Designing a small binder for a halobacterial carboxymuconolactone decarboxylase

A tyrosine on one of the target's helices meets three side chains of the starting binder at once: an isoleucine, an aspartate and another tyrosine. The target is carboxymuconolactone decarboxylase from Halobacteria, and the binder is a helical miniprotein of 65 residues. Every verdict on binding here is a prediction drawn from a computed structure, and nothing is measured.

Target sequence: MARIDLPQQSDLPDEYQYLLGDDALGELELLQGIGANPRVLQTYMRHGTALWEHAGLASRDVELVILAVARELRSEYEWHQHVGLARDVGVEPDEIRAIAADCREAFAPADRALIDYARRAARRAVDEDTHDALAEHVGEETAAGVATLVGHYVGTAVVIDALALRPETEFVGWEPDDETIETYDDA

Starting binder: MRRRERLREKAEKAIERVKREYRARGGVFTEKQLEILDDILNFVIAFGVRRAPTAEEIARYLGIA

Each step makes substitutions in the running best, which at first is the starting binder.

Step 1 combines I45Q and F47Y. The binder's Ile45, on its second helix, rests against target Trp52, while Phe47, in the following loop, lies against target Leu31 and Met45. By the model, the variant is about as likely to bind as before, so the start stays. Gln45 leaves the tryptophan, and Tyr47 hydrogen-bonds to the backbone of target Met45. A loss and a gain may cancel, or neither may matter much.

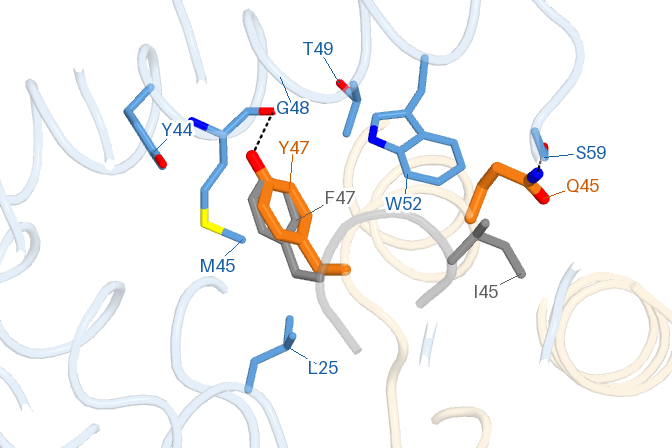
F47Y and I45Q near target Met45, Thr49 and Trp52, with old side chains gray, new ones orange and target residues blue. Throughout, dashed lines are the polar contacts of just the one model drawn; only those that persist from model to model count as bonds in the text.

Step 2 pairs R3Y, in the first helix, with G48P, in the loop. The binder's Arg3 only grazes target Asp88, as Gly48 does target Leu85. The model finds this pair more likely to bind, and both carry forward. Tyr3 makes a backbone hydrogen bond to target Asp88, and Pro48 settles against target Leu28 and Leu85. Proline plausibly adds nonpolar contact while stiffening the loop, though the two substitutions are not separated here.

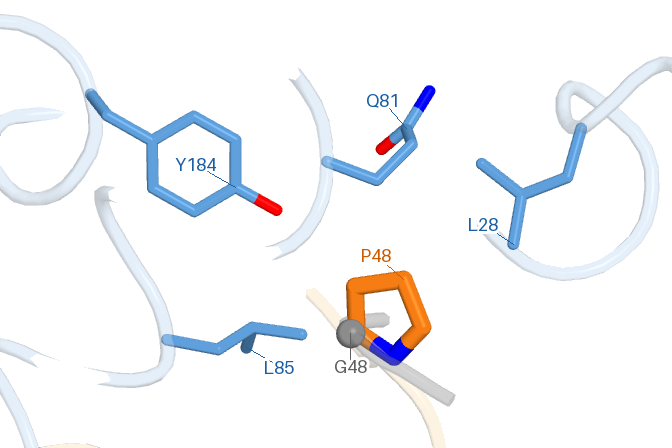
G48P beside target Leu28 and Leu85.

Step 3 tries D39L and R50F. On the second helix, binder Asp39 hydrogen-bonds to target Tyr18 and forms a salt bridge with target Arg46. In the loop, binder Arg50 pairs with the target's Glu27, touches its Ala24 and shares a backbone hydrogen bond with its Asp23. Predicted binding becomes far less likely, and the pair is dropped. The model cannot place this variant reliably, so its contacts are unknown. Removing two charge pairs is a plausible cause.

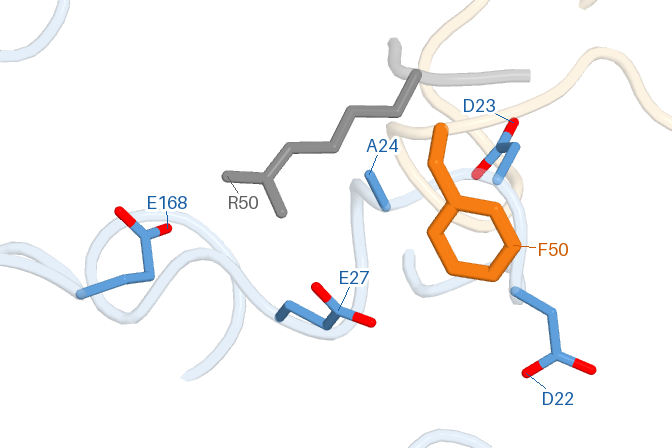
R50F laid onto the earlier design's pose, near target Asp23, Ala24 and Glu27.

Step 4 makes Y3R and D39Y, changing the binder residues that bond to target Asp88 and to target Tyr18 and Arg46. The result is far less likely to bind, by the model, and is set aside. Arg3 forms a salt bridge with target Asp88, while Tyr39 lies against the target's Tyr18, Leu19 and Met45, and the binder shifts. The bulky, neutral ring probably cannot stand in for a carboxylate beside arginine.

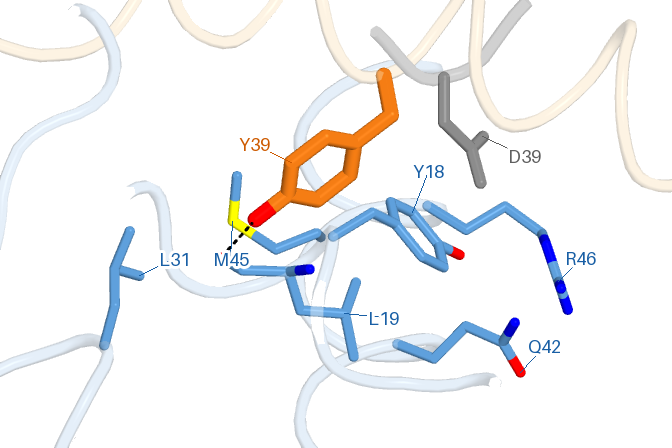
D39Y among target Tyr18, Leu19, Met45 and Arg46.

Step 5 takes D39Y alone, again replacing the partner of target Tyr18 and Arg46. The model rates it far less likely to bind, leaving the running best unchanged. No dependable arrangement of the complex emerges. This substitution is thus enough for a large drop, presumably through loss of the aspartate's polar bonds and compact fit.

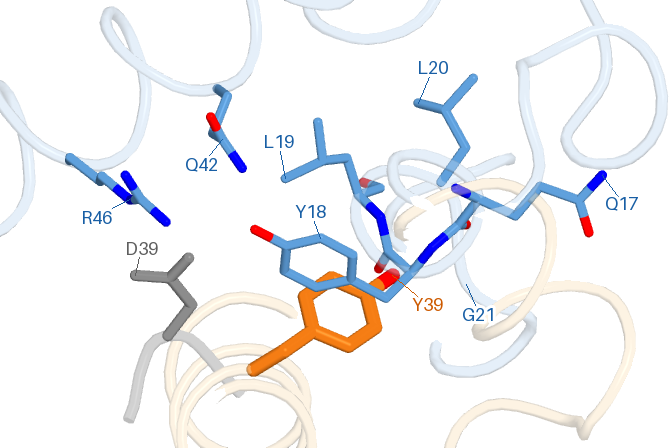
D39Y laid onto the earlier design's pose, near target Tyr18, Gln42 and Arg46.

Step 6 brings F47W, E57V and Y61R. Binder Phe47 sits among the target's Leu25, Leu31 and Met45. On the third helix, Glu57 lies near the similarly charged target Asp22, and Tyr61 touches target Tyr18 and hydrogen-bonds to target Gln9. The trio is less likely to bind in the model and is not kept. Trp47 stays in the nonpolar patch and adds hydrogen bonds, Val57 has no lasting contact, and Arg61 loses the bond to glutamine. Either aromatic replacement could be responsible.

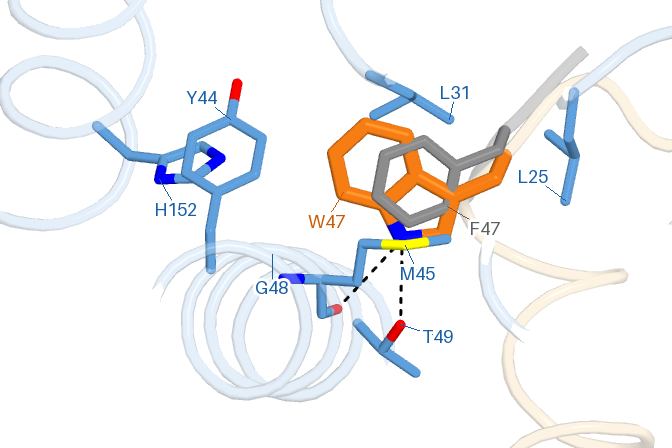
F47W among target Leu31, Tyr44, Met45 and Thr49.

Step 7 combines R4P, D39E and R51K. The binder's Arg4, in the first helix, brushes target Glu63, Leu85 and Asp88. Its Asp39 holds target Tyr18 and Arg46, and its loop residue Arg51 meets target Asp22 and Asp23. Binding is predicted to be far less likely, so none is retained. Glu39 keeps the aspartate's bonds, but the binder moves and its Arg50 loses hold of target Asp23 and Ala24. The longer acid may displace the helix, or proline may distort the first helix.

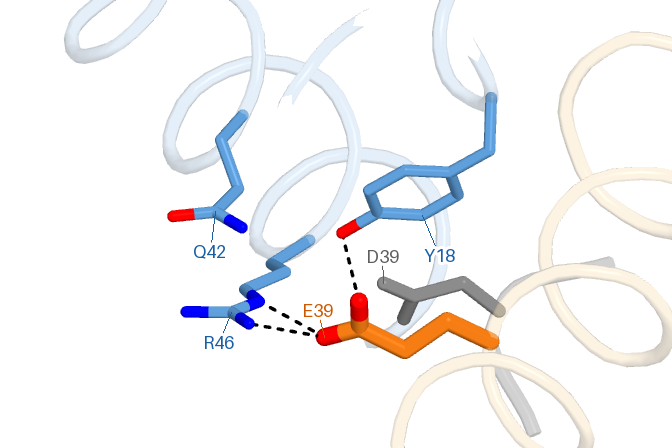
D39E with target Tyr18, Gln42 and Arg46.

Step 8 tests R50Y, at the loop arginine that contacts target Asp23, Ala24 and Glu27. By the model, this variant is less likely to bind, and arginine stays. Tyr50 retains only the contact with target Ala24, suggesting that this acidic stretch prefers a positive side chain to a ring.

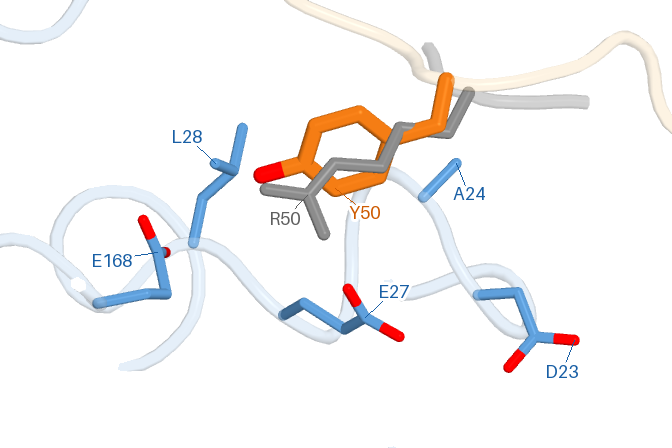
R50Y near target Asp23, Ala24, Glu27 and Glu168.

Step 9 introduces R2S, A11T and I45L. Near the binder's tip, Arg2 grazes target Asp88. Its Ala11, in the first helix, has no steady partner, and its Ile45 now just reaches target Trp52. The modelled variant is more likely to bind and becomes the running best. Ser2 rests against target Asp88, while Thr11 and Leu45 add no contacts. Elsewhere, binder Tyr3 meets target Tyr184, and binder Arg4 bonds to the backbone of target Leu85. The first helix may sit better, but no single substitution can claim the gain.

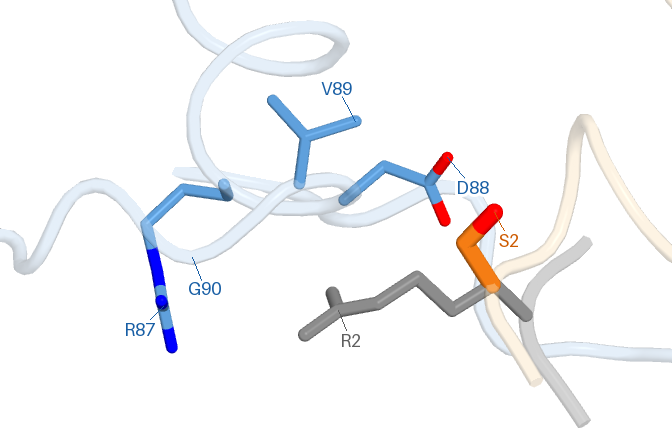
R2S beside target Arg87, Asp88 and Val89.

Step 10 puts I36F and A46W on the second helix, where Ile36 touches target Tyr18 and Ala46 faces target Thr49 and Trp52. The model judges the pair far less likely to bind, and it is discarded. Both rings keep those partners, with Phe36 also reaching target Glu15 and Trp46 target Ser59, but binder Phe43 loses target Arg46. Extra bulk may keep the helix from seating closely.

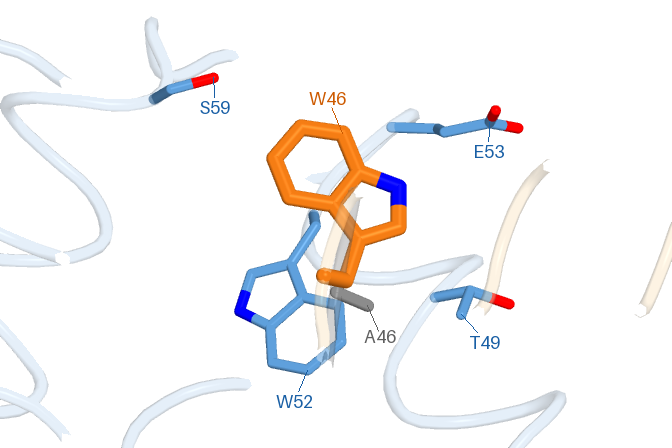
A46W facing target Thr49, Trp52 and Ser59.

Step 11 is V49P, at a loop valine lying against target Asp23 and Leu25. Binding becomes more likely, by the model, and the proline carries forward. It keeps the same partners, and binder Phe47 gains target Tyr44, although binder Arg4 lets go of target Leu85 and Asp88. Consecutive prolines may hold the loop in a shape that suits the site.

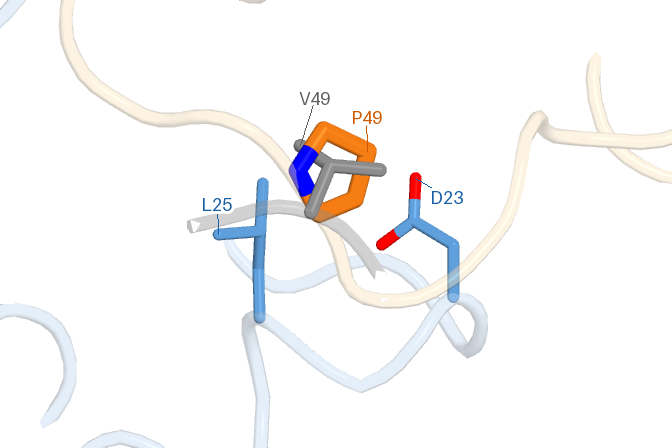
V49P against target Asp23 and Leu25.

Step 12 tries Y3L. Binder Tyr3 touches target Tyr184 and Asp185 and has a backbone hydrogen bond to target Asp88. The predicted chance of binding hardly moves, so tyrosine remains. Leu3 preserves both that bond and the contact with target Tyr184, which suggests the ring is dispensable.

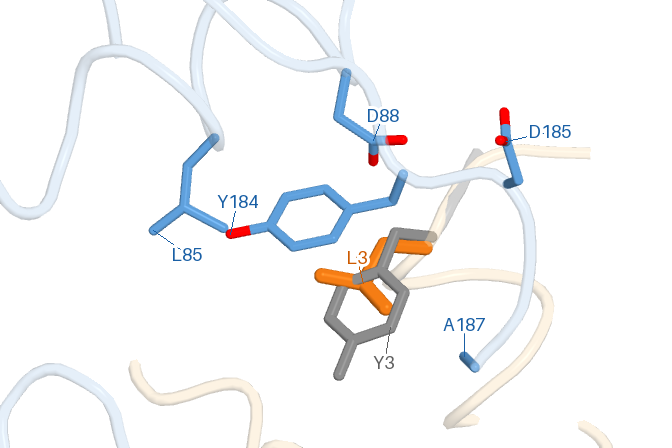
Y3L near target Asp88, Tyr184 and Ala187.

Step 13 makes R51A, at an arginine that bonds to the backbone of target Asp22 and touches target Asp23. The model finds it about equally likely to bind, and the running best stands. Ala51 makes no lasting contact, while binder Arg50 gains a salt bridge with target Glu168. That may compensate, or Arg51 may contribute little.

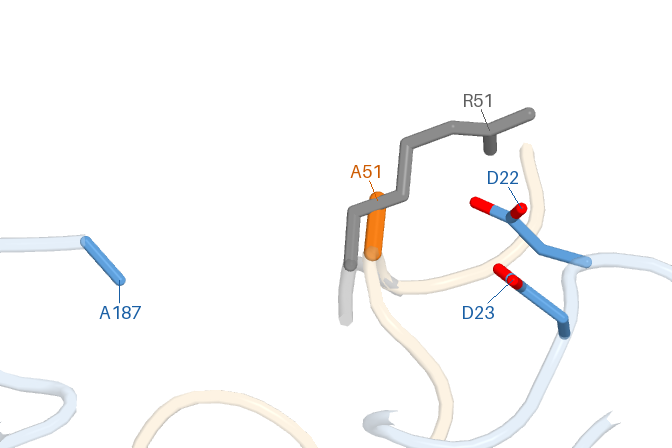
R51A near target Asp22 and Asp23.

Step 14 combines V44F, P49V and Y61M. The binder's Val44, on the second helix, has no steady target partner. Its Pro49 touches target Asp23 and Leu25, and its Tyr61 meets target Tyr18 and bonds to the backbone of target Asp22. This variant is far less likely to bind, by the model, and is dropped. Phe44 finds no partner, Val49 keeps the proline's contacts, and Met61 loses the hydrogen bond. Undoing step 11 probably explains part of the fall, and the other substitutions may add to it.

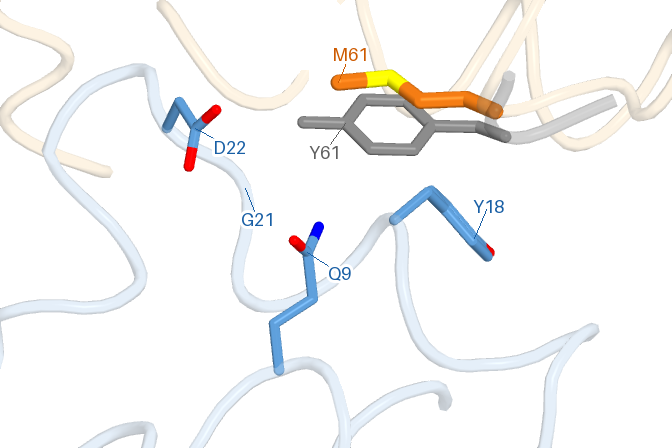
Y61M near target Gln9, Tyr18 and Asp22.

Step 15 pairs Y3R with F47Y. Binder Tyr3 contacts target Asp88, Tyr184 and Asp185, and binder Phe47 lies among target Leu31, Tyr44 and Met45. Modelled binding is about as likely as before, so neither is adopted. Arg3 keeps the backbone bond and Tyr47 adds a hydrogen bond to target His152, but neighboring binder residues lose some packing. The gains and losses may balance.

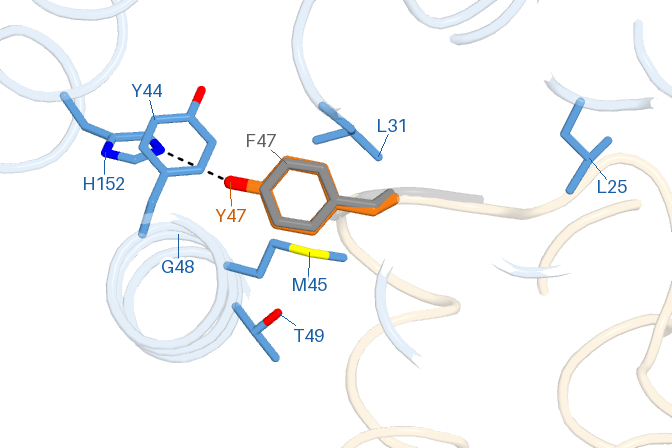
F47Y among target Leu31, Tyr44, Met45 and His152.

The best design overall is the one from step 11. It carries R2S, R3Y, A11T, I45L, G48P and V49P, and the model finds it far more likely to bind than the start, with a confidently predicted interface.

Final binder: MSYRERLREKTEKAIERVKREYRARGGVFTEKQLEILDDILNFVLAFPPRRAPTAEEIARYLGIA

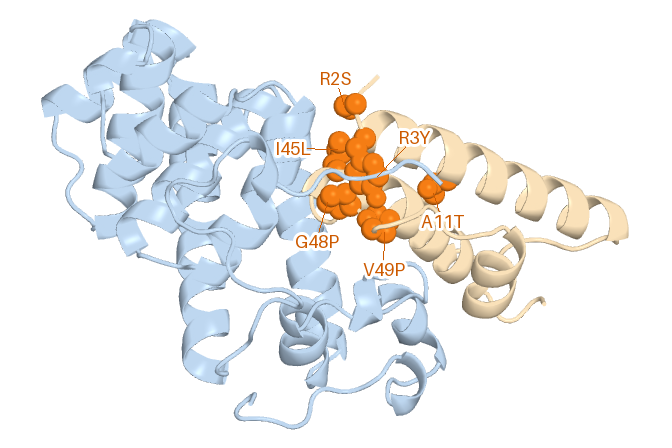
The final complex, with the target pale blue, the binder pale orange and side chains that differ from the start as orange spheres.

The predictions favor, above all, an aspartate at binder position 39, facing target Tyr18 and Arg46. Every variant replacing it fares far worse, though only tyrosine is tested alone. Around it, the favored binder keeps Ile36 and Tyr61 against target Tyr18, Phe43 against target Leu19 and Met45, and a small Ala46 against target Thr49 and Trp52.

In the binder's loop, the predictions favor phenylalanine at 47, with tyrosine apparently tolerated, prolines at 48 and 49, and arginine at 50 beside the target's acidic loop. Positions 3 and 51 are more forgiving. They argue against an aromatic ring at 39 or 50 and against enlarging 36 and 46 together, and they suggest caution in replacing Tyr61, a change seen only in combinations that fare worse.